The surface our binder covers, on a copper-binding protein from an unclassified Rhodospirillales bacterium, is a patch of strands and loops. Methionines, prolines and a tryptophan make its middle greasy, while aspartates and lysines line the rim. The binder is a 76-residue helical miniprotein.

Target sequence: MAAPSPMSSMGAGHEMRHAGEMQMAHEGHVHAQASGTVNSVDAGAHKVNISHGAIKDLGWPPMTMDFPVAPAVNLKSIKPGSRVNFMLEKGDDGMPVIQSISPTRAGG

Starting binder: SLSEEELEELFRRLFRRIFRRFERRFEEYRRNGGGSEEELRRLTRKFSKFSNLYMDIRREGRPAEYLEEMREFLRD

Predicted starting complex, target first:
Amino acid sequence: MAAPSPMSSMGAGHEMRHAGEMQMAHEGHVHAQASGTVNSVDAGAHKVNISHGAIKDLGWPPMTMDFPVAPAVNLKSIKPGSRVNFMLEKGDDGMPVIQSISPTRAGG
Amino acid sequence: SLSEEELEELFRRLFRRIFRRFERRFEEYRRNGGGSEEELRRLTRKFSKFSNLYMDIRREGRPAEYLEEMREFLRD
């Protein structure tokens, strides 16, 4: 069995409370704010179709696509035609998932 | 023969590879002041299809049945 790298790092286990236990590498938490118009909602499939503008933090152009939505996100207040703000976070395999979504104010 | 765990890891690597390829193409489009609008539209439609395939595979949990379809995203 290959031992982990040597104990030169005393924080490799539960010795010192290092930020290693539930703390992922900070680059693993890529998230981006975005806005767009919801075209359809499929709550049973946990997905929404959104026409969005460019998402600069991801380098994405404007497009229309389906987004997966995290199970805890409440979609009942989101109707087709709604303008929304939403936050994306990349999962382990690289696919961004909506972690929050809310309507924007009318006029704004 | 591959175990279910080995097959899942293979598909996770394949998803990441395809996704990174799309991100590179988006970056090239942005950096070069844009290619043709038709190329961008074709690229974004393909990405949308990939996103839907990804969601279907994760929901069904049978990635081996979709291997050929996934590989098409790497050919062209």

Nothing here is measured in a lab: every structure and every outcome is computed.

At the start, binder F19, F26 and F47 gather around target W60, and L40 and T44 rest on target P61 and M63, respectively. At the edges, binder E23 pairs with target K90, S51 and N52 hydrogen-bond to target D66, and Y54 to target D93. Each round mutates the best design so far, the reference.

Round 1 makes R12V and F26Y, yielding a binder predicted to grip far less firmly than the reference. V12 picks up target D93, but the ring at 26, now carrying a hydroxyl, loses target W60. The pose shifts, taking binder L40 off target P61. Either mutation could be responsible, and both are dropped.

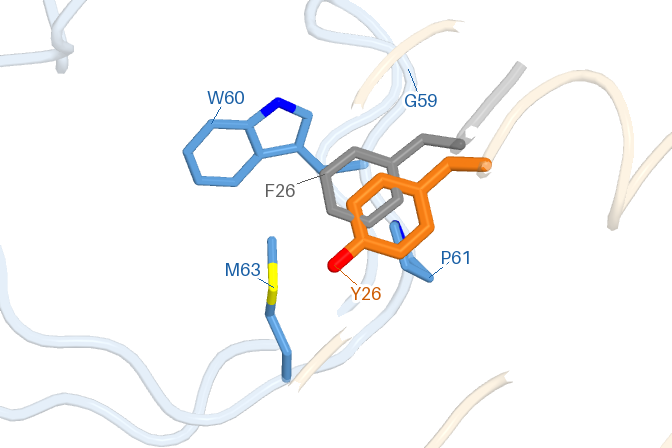
F26Y beside target G59, W60, P61 and M63, with the old side chain gray, the new one orange and the target's residues blue. These views use one predicted model apiece and draw its polar contacts as dashes; the text counts only contacts that most of the models share.

In round 2 the binder is altered by L10E. Its predicted grip tightens, so this becomes the reference. Neither side chain makes steady contact with the target, but binder R12 gains a salt bridge to target D93. The benefit is presumably indirect.

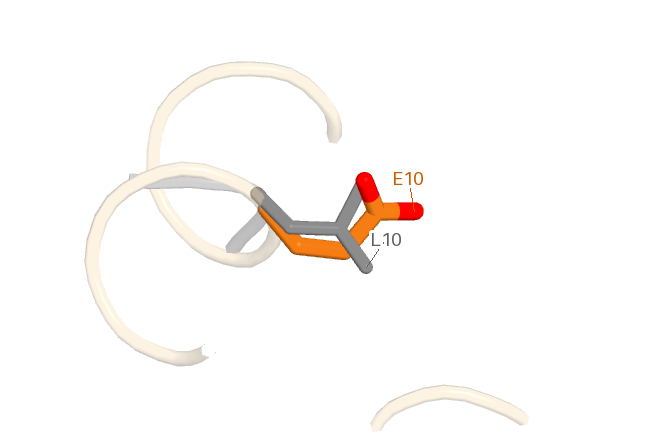
L10E, with the old binder laid onto the new pose and no target residue close enough to draw.

With E8S, in round 3, the modelled binder holds on less firmly, and we keep the reference. E8 sits near the like charge of target D93, so removing it might seem helpful. S8 has no steady partner, and binder F19 gains contact with target K90. These contacts don't explain the decline.

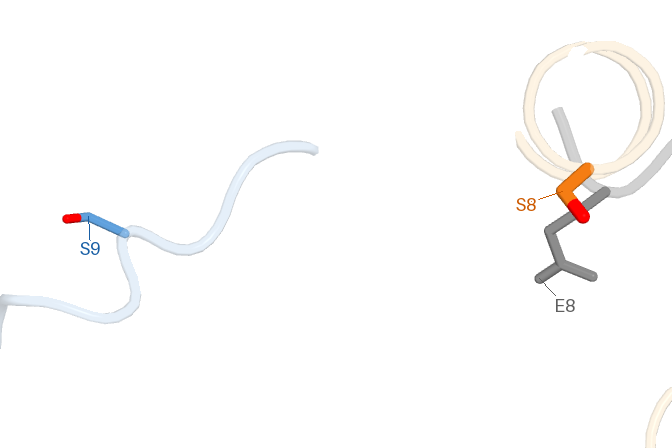
E8S near target S9.

If round 4's E5L, F19V and Y54I are tested together, they should come out far behind the reference. Position 5 stays clear of the target. V19 loses the phenylalanine's packing on target W60 and P96, while I54 loses the tyrosine's hydrogen bond to target D93 and its packing on M95. Stripping both rings plausibly leaves too little contact, and we discard the set.

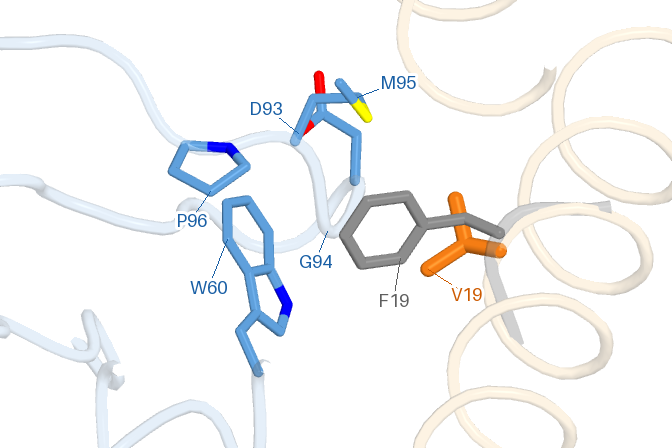
F19V facing target W60, G94, M95 and P96.

If we introduce F47D in round 5, we should see far looser binding, so the reference stands. F47 lies against target W60, M63 and M65, and with aspartate there the binder has no reliable pose. Burying a charge among greasy side chains is costly, which is the likely cause.

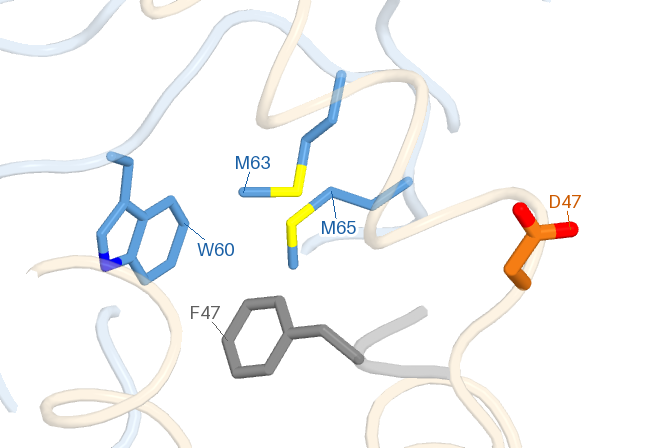
F47D by target W60, M63 and M65, with the variant laid onto the earlier pose.

Round 6 combines E8G, L40M and T44N, giving a much weaker predicted grip, and is set aside. M40 reaches target M63 as well as P61, and N44 adds a hydrogen bond to the backbone of target T64. However, binder R12 loses its salt bridge, and glycine at 8 may destabilize the first helix. The blame can't be divided.

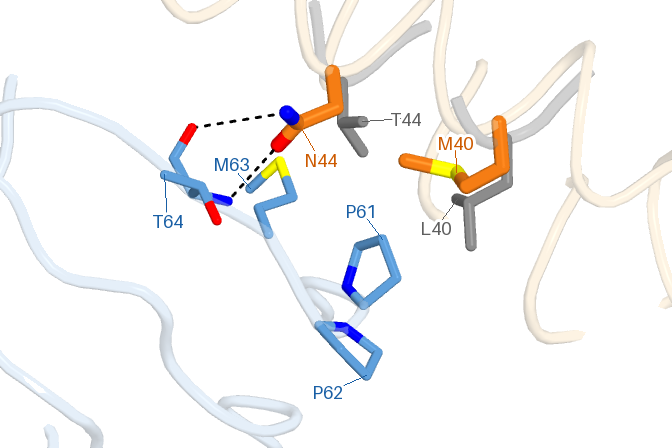
T44N and L40M against target P61, P62, M63 and T64.

Round 7 alters the binder by R12S and R59E. Its modelled grip loosens sharply, and neither is kept. S12 gives up the salt bridge to target D93. E59 gains one with target K47 but also approaches the like charge of target D42, and binder N52 loses its hydrogen bond to target D66.

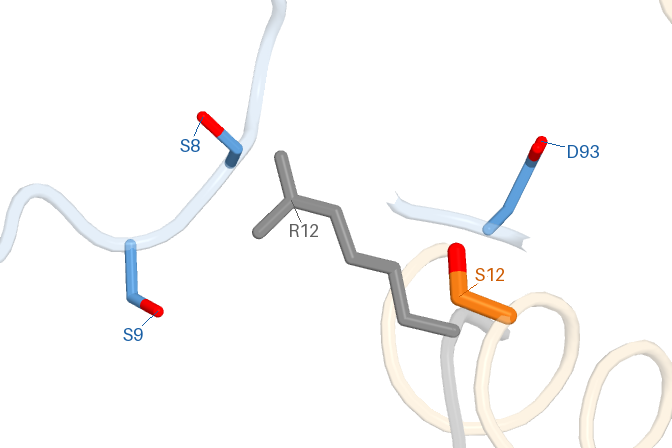
R12S near target S8, S9 and D93.

With S51M, in round 8, the binder is predicted to hold about as firmly as before, leaving the reference unchanged. Methionine trades serine's hydrogen bond to the backbone of target D66 for packing on target M65 and M95, while binder R12 loses its salt bridge. Gains and losses appear to cancel.

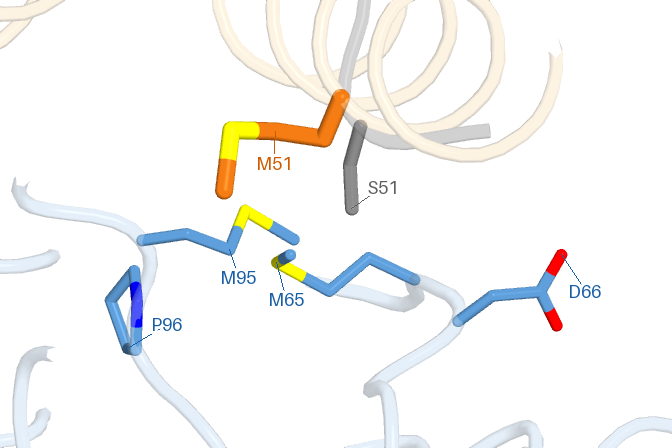
S51M among target M65, D66, M95 and P96.

Tested in round 9, E5T, R12S and S51L should finish behind the reference, which stays. T5 has no steady contact, and S12 again forfeits the salt bridge. L51 packs on target M95 but cannot replace serine's hydrogen bond, and binder F19 comes off target W60. The new packing seemingly falls short of covering those losses.

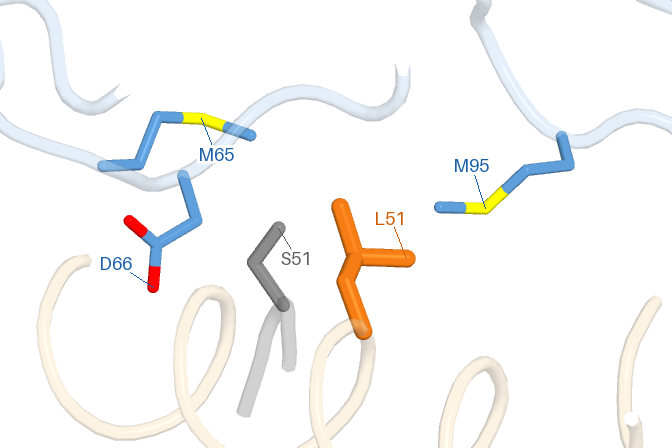
S51L next to target M65, D66 and M95.

If we introduce F15S and N52S in round 10, we expect tighter binding, and the pair enters the reference. F15 lies across target D93, G94 and M95, whereas the small S15 hydrogen-bonds to the backbone of D93. S52 keeps the hydrogen bond to target D66. Binder R16 gains a backbone-to-backbone bond with target D93 and E23 bonds to target W60, although R12 loses its salt bridge. Less bulk may let the first helix settle against the loop, but neither serine is tried alone.

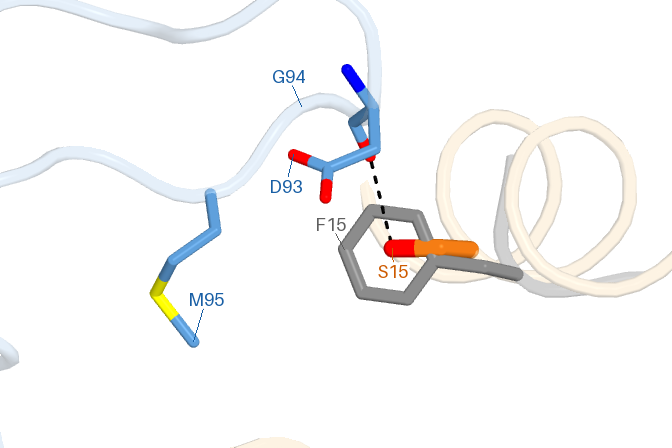
F15S against target D93, G94 and M95.

Round 11's T44E yields a binder predicted to grip far less firmly, and we drop it. Like asparagine earlier, glutamate keeps contact with target M63 and bonds to the backbone of target T64. Meanwhile, binder F47 and E23 lose target W60, and L40 slides from target P61 to M63. A longer polar side chain seems to buy its hydrogen bond at the expense of the surrounding fit.

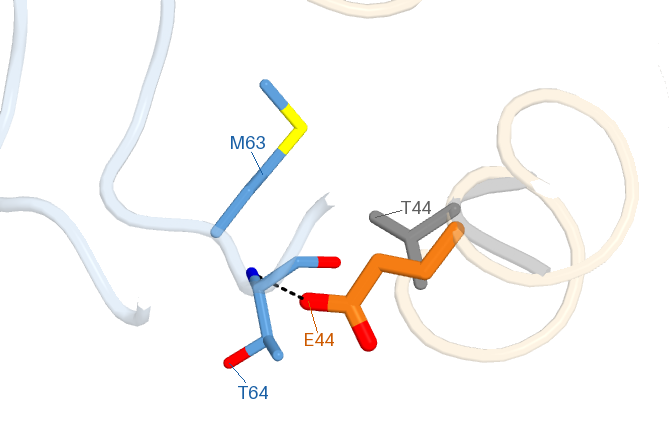
T44E by target M63 and T64, with the old binder laid onto the new pose.

In round 12 the binder is altered by R45E and S51M. Its computed grip slackens, and the reference stands. Position 45 has no steady contact either way. S51 only grazes the target in this reference, and M51 packs on target M65, M95 and P96, but binder F19 and E23 lose target W60. Since S51M was neutral earlier, the cause could be the charge reversal or the changed surroundings.

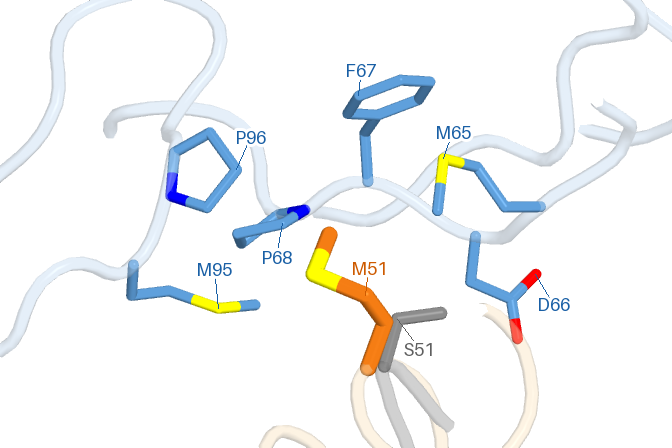
S51M near target M65, D66, M95 and P96.

With F19Y and S48I, in round 13, the predicted hold is weaker, so both go. Y19 keeps target G94, M95 and P96 but loses W60. I48 swaps a hydrogen bond to the backbone of target T64 for packing on target M63 and M65. Either exchange could account for the result.

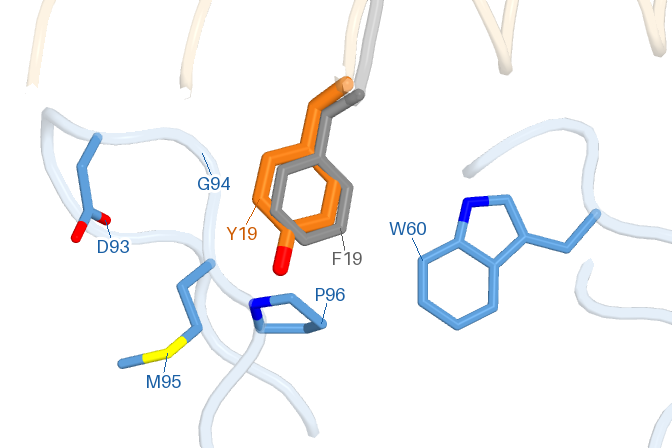
F19Y facing target W60, G94, M95 and P96.

If round 14's E23M, F47Y and R58Y are tested, they should land far behind the reference, and we keep none. No dependable pose emerges. The mutations remove the charges that pair E23 with target K90 and R58 with target D93, and add a hydroxyl to the ring lying on target W60 and M63. Any of these could unseat the binder.

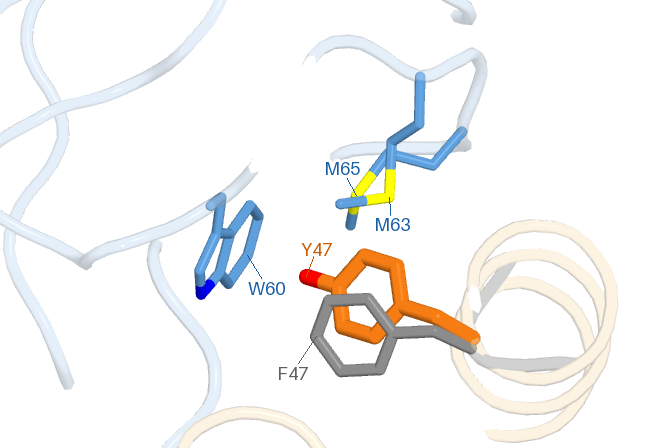
F47Y by target W60, M63 and M65, with the variant laid onto the earlier pose.

Introduce R12H, R16P and F26G in round 15, and we expect much looser binding, so the reference holds. H12 hydrogen-bonds to target D93, but P16 loses arginine's backbone bonds with target D92 and D93. G26 abandons target W60, P61 and M63, though binder F22 moves onto W60 and P61. Proline and glycine also tend to disrupt helices, which may add to the damage.

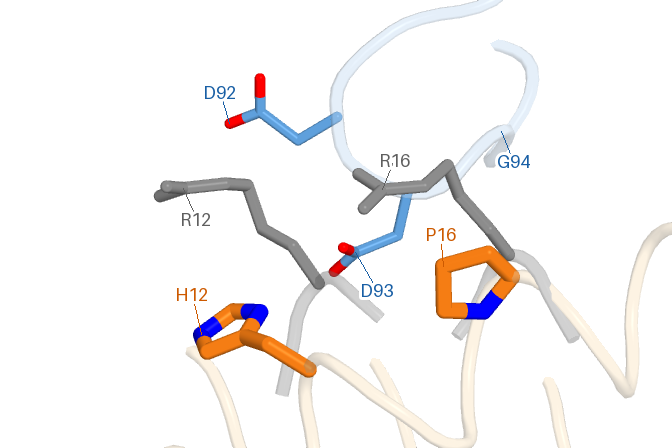
R16P and R12H beside target D92, D93 and G94.

Round 16 makes R30L, S51W and S52N, yielding a far weaker modelled grip, and is discarded. W51 spreads over target W60, M65, F67 and M95 and bonds to the backbone of D66. Yet L30 loses arginine's hydrogen bond to the backbone of target G59, N52 loses target D66, and binder F19 and E23 lose target W60. The tryptophan may be crowding out its neighbors.

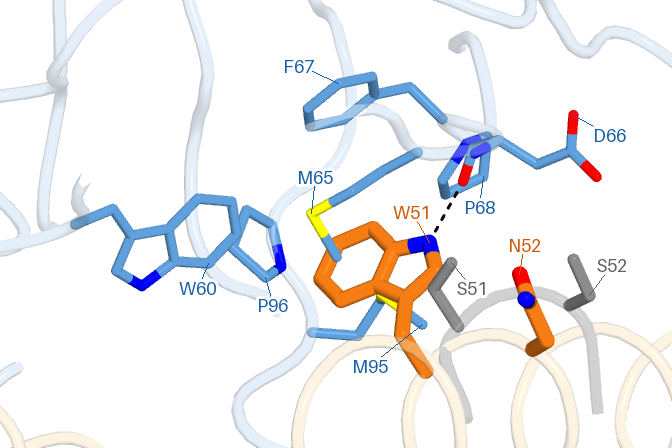
S51W and S52N near target W60, M65, D66, F67 and M95.

In round 17 the binder is altered by F19L, M55I and L67F. Its predicted grip tightens, making this the reference. L19 keeps target G94 and M95 while giving up W60 and P96, so a ring is not essential here. I55 retains target K47, F67 and P68 and adds D66, while the binder's own F67 stays clear of the target. Binder R12 gains a salt bridge to target D92, and F50 packs on target M95. No mutation can take the credit alone.

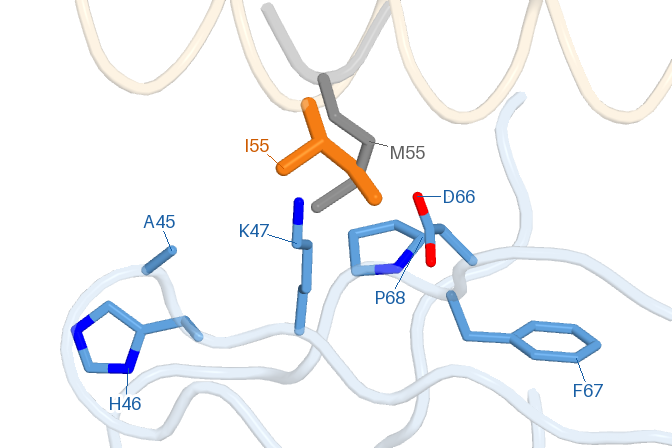
M55I against target K47, D66, F67 and P68.

That design is the overall best, carrying L10E, F15S, F19L, N52S, M55I and L67F. It is predicted to bind far better than the start, with a confidently modelled interface.

Final binder: SLSEEELEEEFRRLSRRILRRFERRFEEYRRNGGGSEEELRRLTRKFSKFSSLYIDIRREGRPAEYFEEMREFLRD

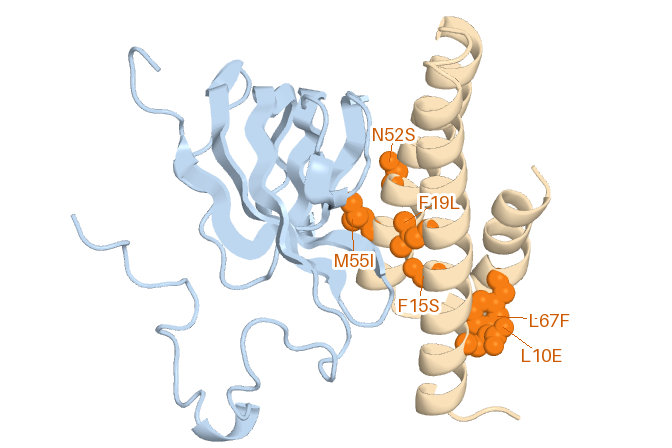
The final complex, with the target pale blue, the binder pale orange and side chains that differ from the start as orange spheres.

So what does this target want? The predictions favor phenylalanines at binder positions 26 and 47 over target W60 and M63, flanked by L40 and a compact T44. Mid-sized hydrophobic side chains suit 19 and 55, with F50 and Y54 covering target M95.

Around the rim, they favor polar partners: R12, S15, R16, Y54 and R58 for the target's D92–D93 loop, E23 for target K90, and R30 for the backbone of target G59. Serines at 48, 51 and 52 hydrogen-bond along the target's T64–D66 strand. Many of these preferences rest on grouped mutations and remain tentative.

The clearest things to avoid, by these predictions, are aspartate at 47 and glutamate at 44. Extra bulk at 51 brings no predicted gain, and designs with glycine or proline in the first helix fare poorly. A new contact seems worthwhile only if the surrounding fit survives.